# Designing an antibody against a bacterial winged helix-turn-helix domain-containing protein

Target sequence: MDLTYMEYELLRYFIEHQGRVWSREQLLAKVWGYDYFGGARTVDVHVRRLRAKLGGERASWITTVRSVGYRFG

Starting antibody Fv, heavy (H:) and light (L:) chains, each numbered sequentially: VH: QVQLQESGPGLVKPSETLSVTCTVSGGSITSLDNNWGWIRQPPGKGLEWIGSILLMNLAIYNPSLKSRVTISVDTSKNQFSLKLSSVTAADTAVYYCARIKHFPLGPPGSDSTLAIDHWGQGTLVTVSS VL: DIQMTQSPSTLSASVGDSVTITCRASQSINSLLAWYQQKPGKAPKLLIYKASNLYSGVPSRFSGSGSGTEFTLTISSLQPDDFATYYCQQVYSFRYTFGQGTKLEIK

Modelled complex:
Amino acid sequence: MDLTYMEYELLRYFIEHQGRVWSREQLLAKVWGYDYFGGARTVDVHVRRLRAKLGGERASWITTVRSVGYRFG
Amino acid sequence: QVQLQESGPGLVKPSETLSVTCTVSGGSITSLDNNWGWIRQPPGKGLEWIGSILLMNLAIYNPSLKSRVTISVDTSKNQFSLKLSSVTAADTAVYYCARIKHFPLGPPGSDSTLAIDHWGQGTLVTVSS
Amino acid sequence: DIQMTQSPSTLSASVGDSVTITCRASQSINSLLAWYQQKPGKAPKLLIYKASNLYSGVPSRFSGSGSGTEFTLTISSLQPDDFATYYCQQVYSFRYTFGQGTKLEIK
């Protein structure tokens, strides 16, 4: 398994805030920064990559909250 | 001040398992601010990363070591350990444990990096009959 | 995996000289590169993180620059304490890789 730096930062943020539900816009701002010009789809791509790399039971630790965003735990 | 110290047998027979333990003092091994790693250096040669433990005891290993490596944590002793199985003479090296620190470079949610800011003293492990 | 190639492998210089060591990555690593100094029989020490940020306690004659695939470490006005081996490390991937090292020797 390998992680890129931004996948690591997203995972770190999720673990630091377990149980909290975050919108894609909130995660974009908190992990990539308020001045990041990329769209909220960046978060979806990184969550998908992170789930694939964690694999198995670990992938389920990141929960999609339909129409809202993501939660860890 | 964080300090790291390696310990373990300095001599291992071929085909057996090399084992080194890193004892961390002056900081908690479970902090989210730090990851923990193993690096080795054969005598007279360069540095080779062996593996790291991240965040939730998530281990990432050098693919060239092909599952011969296990890194484990003992939080009660503030230690992390390396096991390398099926050793040969090519595994003779100085083994370093390392703290991989998170360096924020601005406000939260902005620029950052990781780097090894503390290394253990290193312990030579020789693989020999 | 990301290969890191340092040049030159060995560099001879005199006290007072300025030297530049180059590190090349096989793919873009943005600026996620660290530099280390190692003296014989000792563990490496961190010099620079994220290509250009000087670690605490490192003399200001050390500087780093670069992004993408090309990075440099410059040591201005060499001191006797600076004769050592230098390694770059990428931290873009968590499968960390080091350059092969540059030995800086006294001329």

All structures and binding effects described here come from computer prediction, not from experiments.

## The light chain and the target's N-terminus

What does L:F94G do in CDR-L3?

Result: It is predicted to be severely damaging. L:Phe94 rests against target Leu3, Thr4, Tyr5 and Tyr8, while its backbone hydrogen-bonds to Asp2 and Leu3. With glycine, no reliable binding mode emerges, suggesting that the ring anchors this loop.

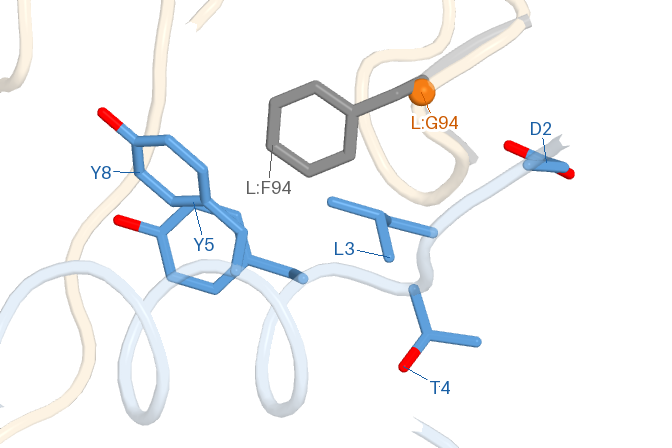
L:F94G overlaid on the baseline pose near target Leu3, Tyr5 and Tyr8, with the old side chain gray, the new one orange and target residues blue. Only one of the repeated predictions is pictured each time, with dashes for its possible hydrogen bonds; a bond that most other predictions lack is treated as absent in the text.

How do H:D33E, L:L32Y and L:F94E fare together?

Result: They are predicted to destabilize the complex greatly, leaving its arrangement uncertain. In the baseline, H:Asp33 forms a salt bridge with target Arg12, and L:Leu32 touches target Tyr5. Replacing L:Phe94 with a charge could be costly, but this design cannot separate the three mutations.

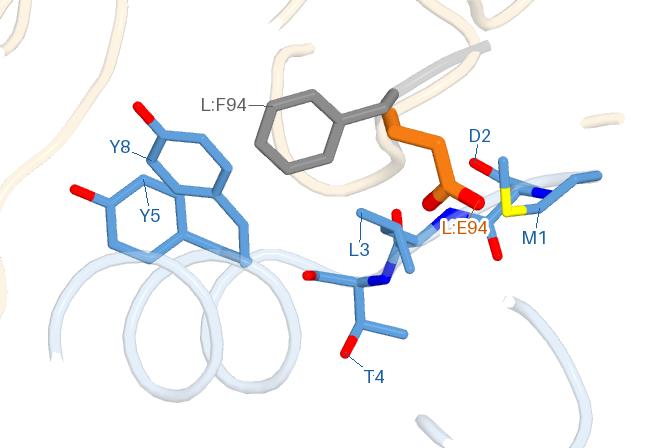
L:F94E overlaid on the baseline pose beside target Leu3, Tyr5 and Tyr8.

## The heavy chain along the target's first helix

What follows from H:H102K in CDR-H3?

Result: The mutation is predicted to be tolerated, and the baseline stays. Histidine hydrogen-bonds to target Glu9 and leans on Arg12. Lysine makes a salt bridge with Glu9 but brings its positive charge near Arg12, so attraction and repulsion may cancel.

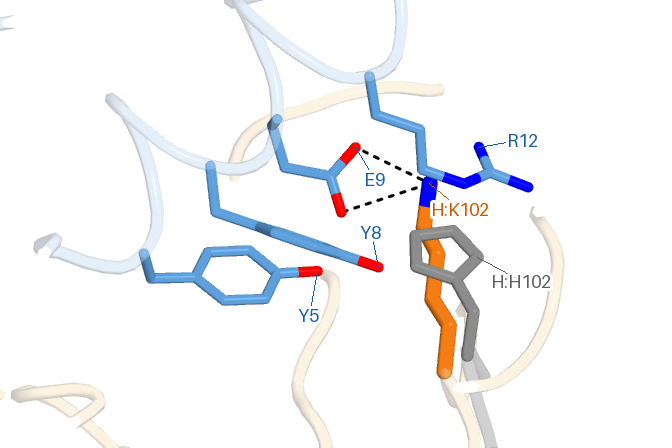
H:H102K with target Glu9 and Arg12.

What about combining H:L32M, H:N35D and L:S93T?

Result: The combination is predicted to be highly damaging. The original residues contact target Arg12, Ile15 and Glu16 (H:Leu32) and hydrogen-bond to Tyr8 (H:Asn35) and Asp2 (L:Ser93). The new design has no dependable placement, and no single mutation can be blamed.

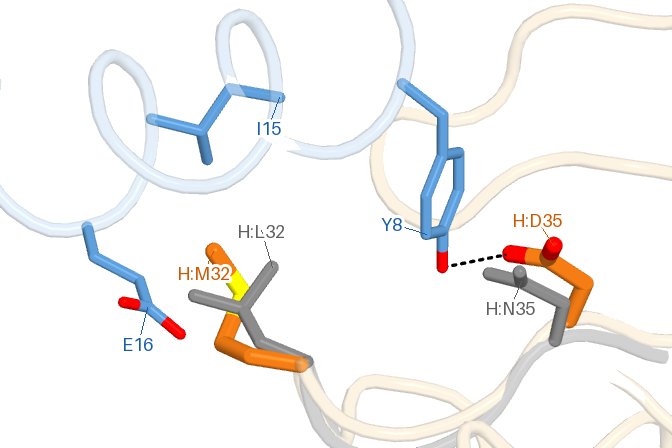
H:L32M and H:N35D near target Tyr8, Ile15 and Glu16.

How does H:L32R alone affect CDR-H1?

Result: Predicted stability is essentially unchanged, so leucine remains. Arginine only grazes target Arg12, Ile15 and Glu16, giving up leucine's packing and backbone hydrogen bond. Those contacts therefore seem dispensable.

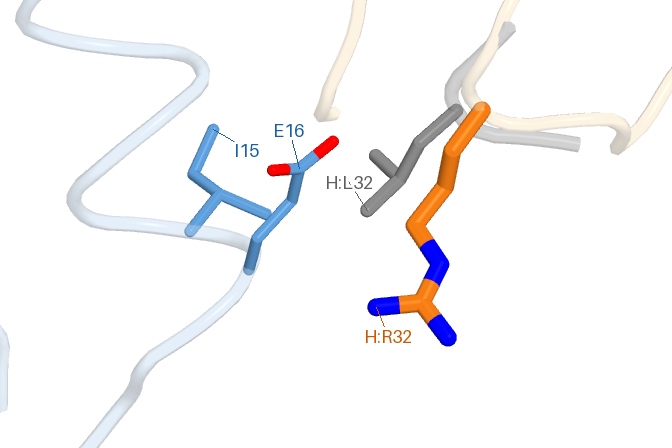
H:L32R beside target Ile15 and Glu16.

## CDR-H2 and the target's nonpolar patch

What happens with H:L58N?

Result: This mutation is predicted to destabilize the complex sharply. H:Leu58 nestles among target Met1, Leu54 and Arg58, whereas the asparagine design finds no convincing fit. A polar amide probably cannot replace leucine against these long, carbon-rich side chains.

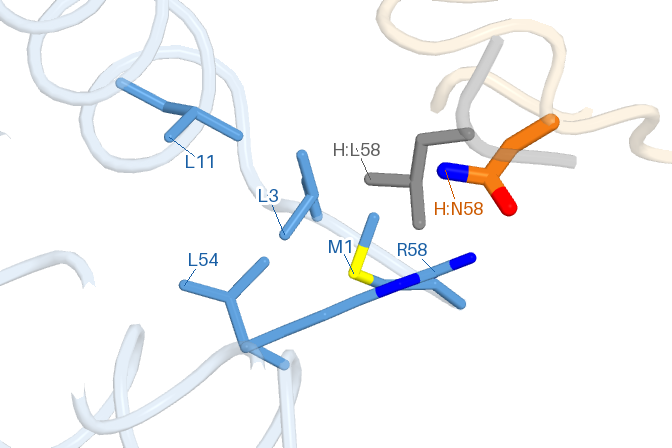
H:L58N among target Met1, Leu54 and Arg58.

## CDR-H3 near target Tyr5 and Glu9

What is the effect of H:S112G?

Result: It is predicted to be advantageous and enters the baseline. Serine hydrogen-bonds to target Tyr5 and Glu9, while glycine holds only Tyr5, through its backbone. H:His102 now packs against Glu9, and L:Tyr92 against Thr4. Removing the side chain may let the loop settle better, even at the cost of a hydrogen bond.

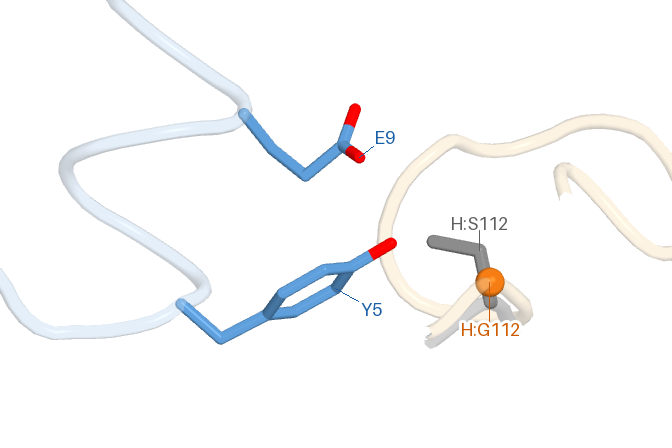
H:S112G next to target Tyr5 and Glu9.

And H:G112V at the same position?

Result: Valine is predicted to be damaging, so glycine stays. It keeps the backbone bond and adds packing against target Tyr5 and Glu9, but H:His102 trades its hydrogen bonds to those residues for one to Tyr8. Since glycine beats both serine and valine, space here appears tight.

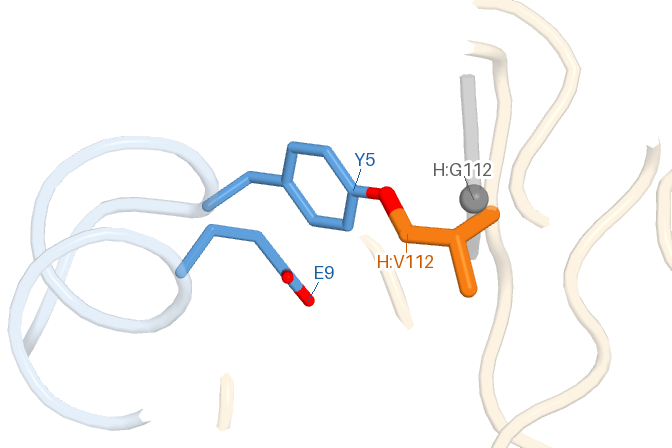
H:G112V next to target Tyr5 and Glu9.

What does H:G109A bring?

Result: Alanine is predicted to stabilize the complex and is carried forward. It retains glycine's backbone hydrogen bond to target Tyr5, adds packing against Glu9 and Val31, and gains a backbone-to-backbone bond with Val31. The methyl group plausibly fills a small gap.

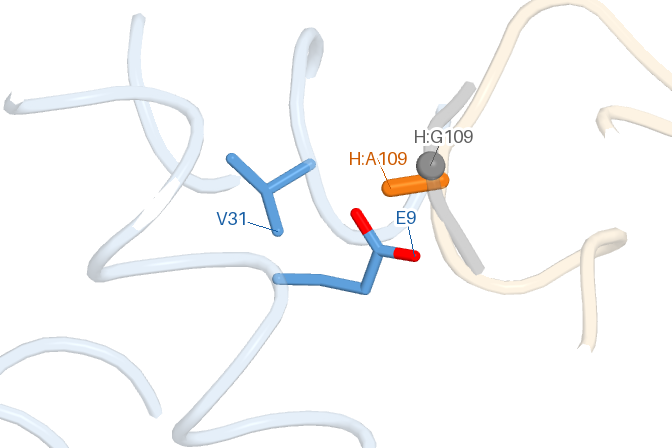
H:G109A with target Glu9 and Val31.

How does the trio H:H102R, L:S93R and L:R95L perform?

Result: The set is predicted to be advantageous, and all three join the baseline. H:Arg102 replaces histidine's hydrogen bonds to target Glu9 and Arg12 with a salt bridge to Glu9. L:Arg93 turns serine's hydrogen bond to target Asp2 into a salt bridge. L:Leu95 keeps the previous packing and backbone bond with Asp2.

The new charge pairs may outweigh repulsion from nearby target Arg12 and Lys53, although no mutation earns individual credit.

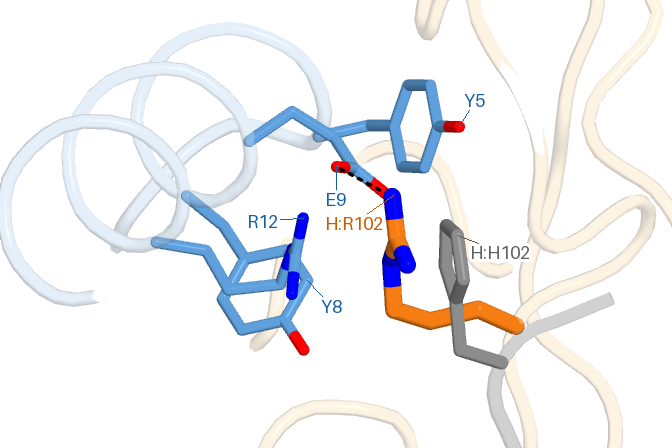
H:H102R with target Tyr5, Tyr8, Glu9 and Arg12.

Does H:T113S make a difference?

Result: It is predicted to be neutral, and threonine is kept. Both residues bond to target Tyr5 through the backbone, which may explain why the methyl group matters little.

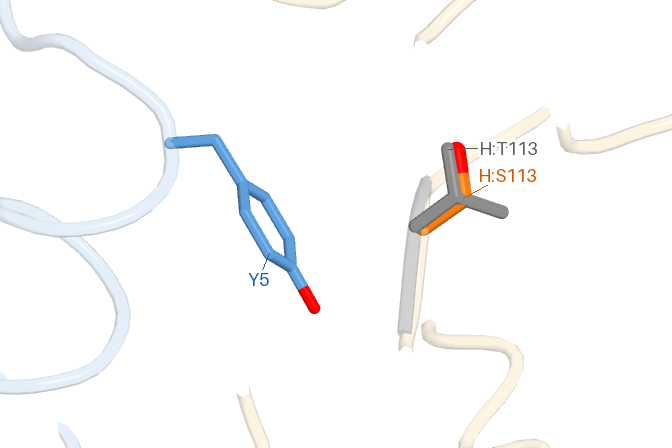
H:T113S beside target Tyr5.

## The surroundings of target Tyr8

Where does L:F94Y lead?

Result: Tyrosine is predicted to be tolerated, without displacing the baseline. It preserves packing against target Leu3, Thr4 and Tyr8 and adds Tyr5, but drops the backbone bond to Asp2. Elsewhere, some contacts form while the H:Asp33 salt bridge and H:Asn35 hydrogen bond disappear. Either aromatic ring seems to serve.

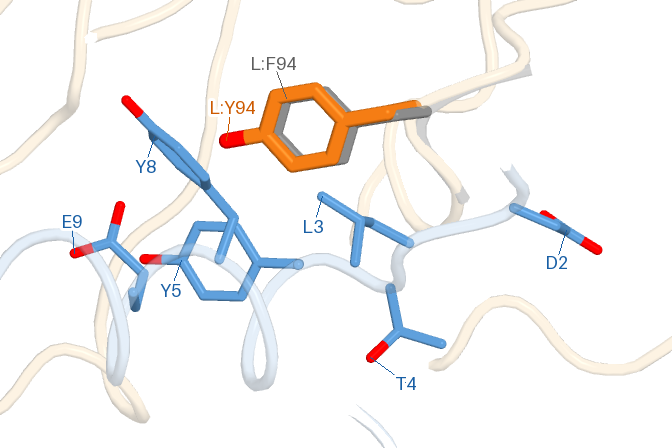
L:F94Y near target Asp2, Leu3, Tyr5 and Tyr8.

What comes of H:R102D, L:R93H and L:F94P together?

Result: A large destabilization is predicted, with no trustworthy model of the complex. The mutations remove the arginines paired with target Glu9 and Asp2, along with the aromatic ring. Aspartate may also repel Glu9, and proline lacks a backbone hydrogen-bond donor. Their separate costs are unknown.

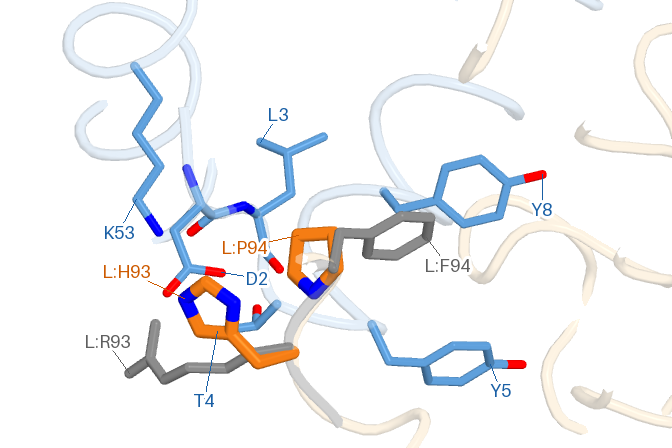
L:F94P and L:R93H overlaid on the baseline pose near target Asp2, Leu3, Tyr8 and Lys53.

How does H:N35K fare?

Result: Lysine is predicted to be very damaging. It still touches target Tyr8 but loses asparagine's hydrogen bond, and H:Arg102, H:Ala109 and H:Leu114 each lose a packing contact. This site likely suits a short, neutral polar group better than a long, charged one.

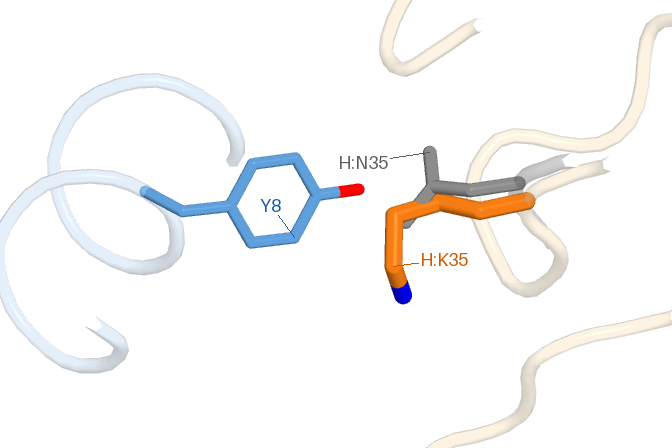
H:N35K against target Tyr8.

## The CDR-H3 tip near target Trp32

What does H:P108H change?

Result: Its predicted effect is negligible, and proline stays. Histidine extends proline's contact with target Gly33 to Trp32, while L:Tyr92 and L:Phe94 lose their packing against Thr4. The extra reach brings no net benefit.

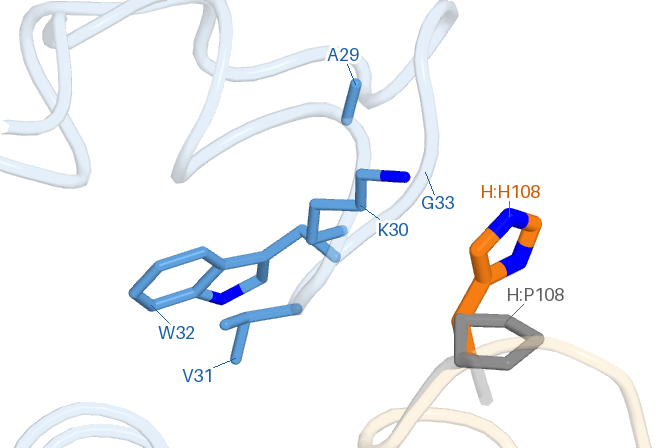
H:P108H near target Trp32 and Gly33.

What if H:P108E, H:S110R and L:V91L are combined?

Result: They are predicted to be tolerated, leaving the baseline in place. H:Glu108 adds contact with target Trp32. H:Arg110 keeps serine's interactions with target Met6, Val31 and Trp32, reaches Tyr36 and forms a salt bridge with Asp35. L:Leu91, like valine, only brushes target Tyr5. The contacts do not explain why these additions fail to help.

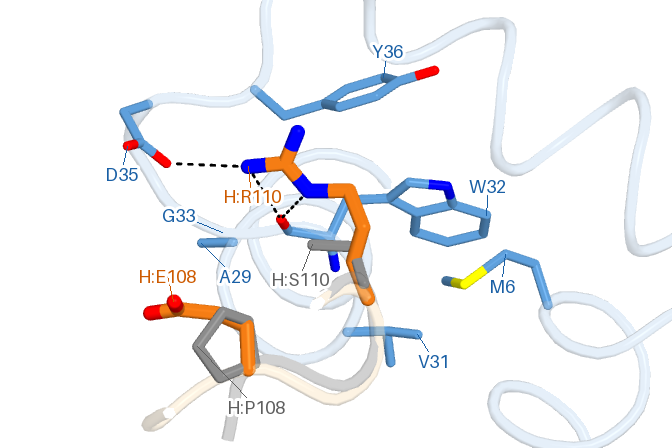
H:S110R and H:P108E near target Met6, Trp32, Asp35 and Tyr36.

What about H:S110N alone?

Result: Predicted stability hardly moves, so serine is retained. Asparagine gains contact with target Tyr36 but loses the hydrogen bond to the Trp32 backbone. Serine, arginine and asparagine all keep a backbone bond to target Val31, which may make this position permissive.

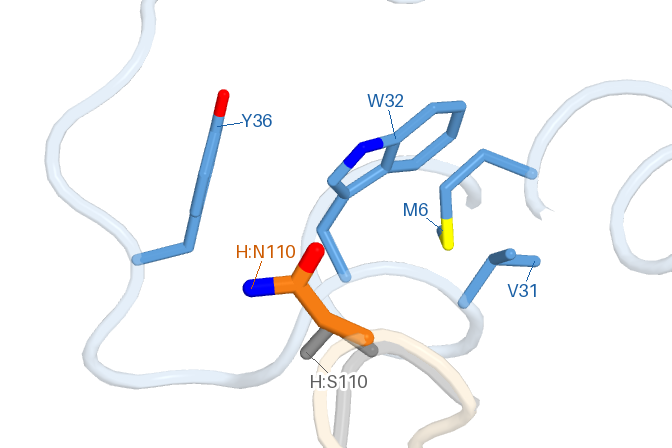
H:S110N with target Met6, Val31, Trp32 and Tyr36.

## The whole interface

The best design carries H:H102R, H:G109A, H:S112G, L:S93R and L:R95L. Its modelled interface is confident, and it is predicted to be far more favorable than the start.

Final sequence: VH: QVQLQESGPGLVKPSETLSVTCTVSGGSITSLDNNWGWIRQPPGKGLEWIGSILLMNLAIYNPSLKSRVTISVDTSKNQFSLKLSSVTAADTAVYYCARIKRFPLGPPASDGTLAIDHWGQGTLVTVSS VL: DIQMTQSPSTLSASVGDSVTITCRASQSINSLLAWYQQKPGKAPKLLIYKASNLYSGVPSRFSGSGSGTEFTLTISSLQPDDFATYYCQQVYRFLYTFGQGTKLEIK

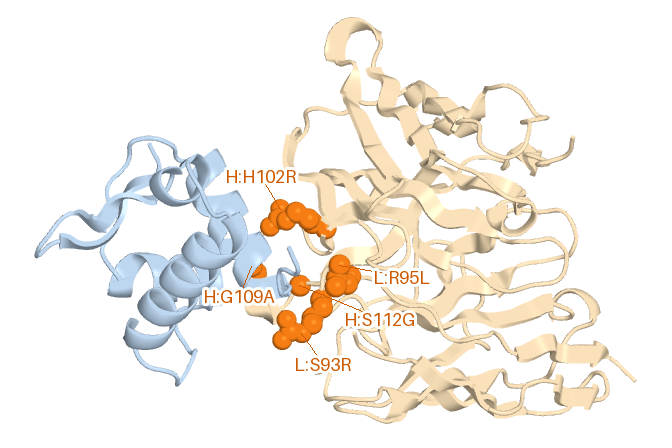
The final complex, with the target pale blue, the binder pale orange and side chains that differ from the start as orange spheres.

What does this target want from a binder?

The predictions favor an aromatic ring at L:94 against target Leu3, Thr4 and Tyr8, leucine at H:58 against Met1, Leu54 and Arg58, and asparagine at H:35 bonding to Tyr8. In CDR-H3, they favor small residues: glycine at H:112 beside target Tyr5, and alanine at H:109 against Glu9 and Val31. Arginines at H:102 and L:93 complement target Glu9 and Asp2, though their predicted benefit is seen only jointly with L:Leu95.

Positions H:32, H:108, H:110 and H:113 accept the substitutions tried without predicted gain. The predictions argue against removing the ring at L:94, making H:58 polar, placing lysine at H:35 or crowding H:112.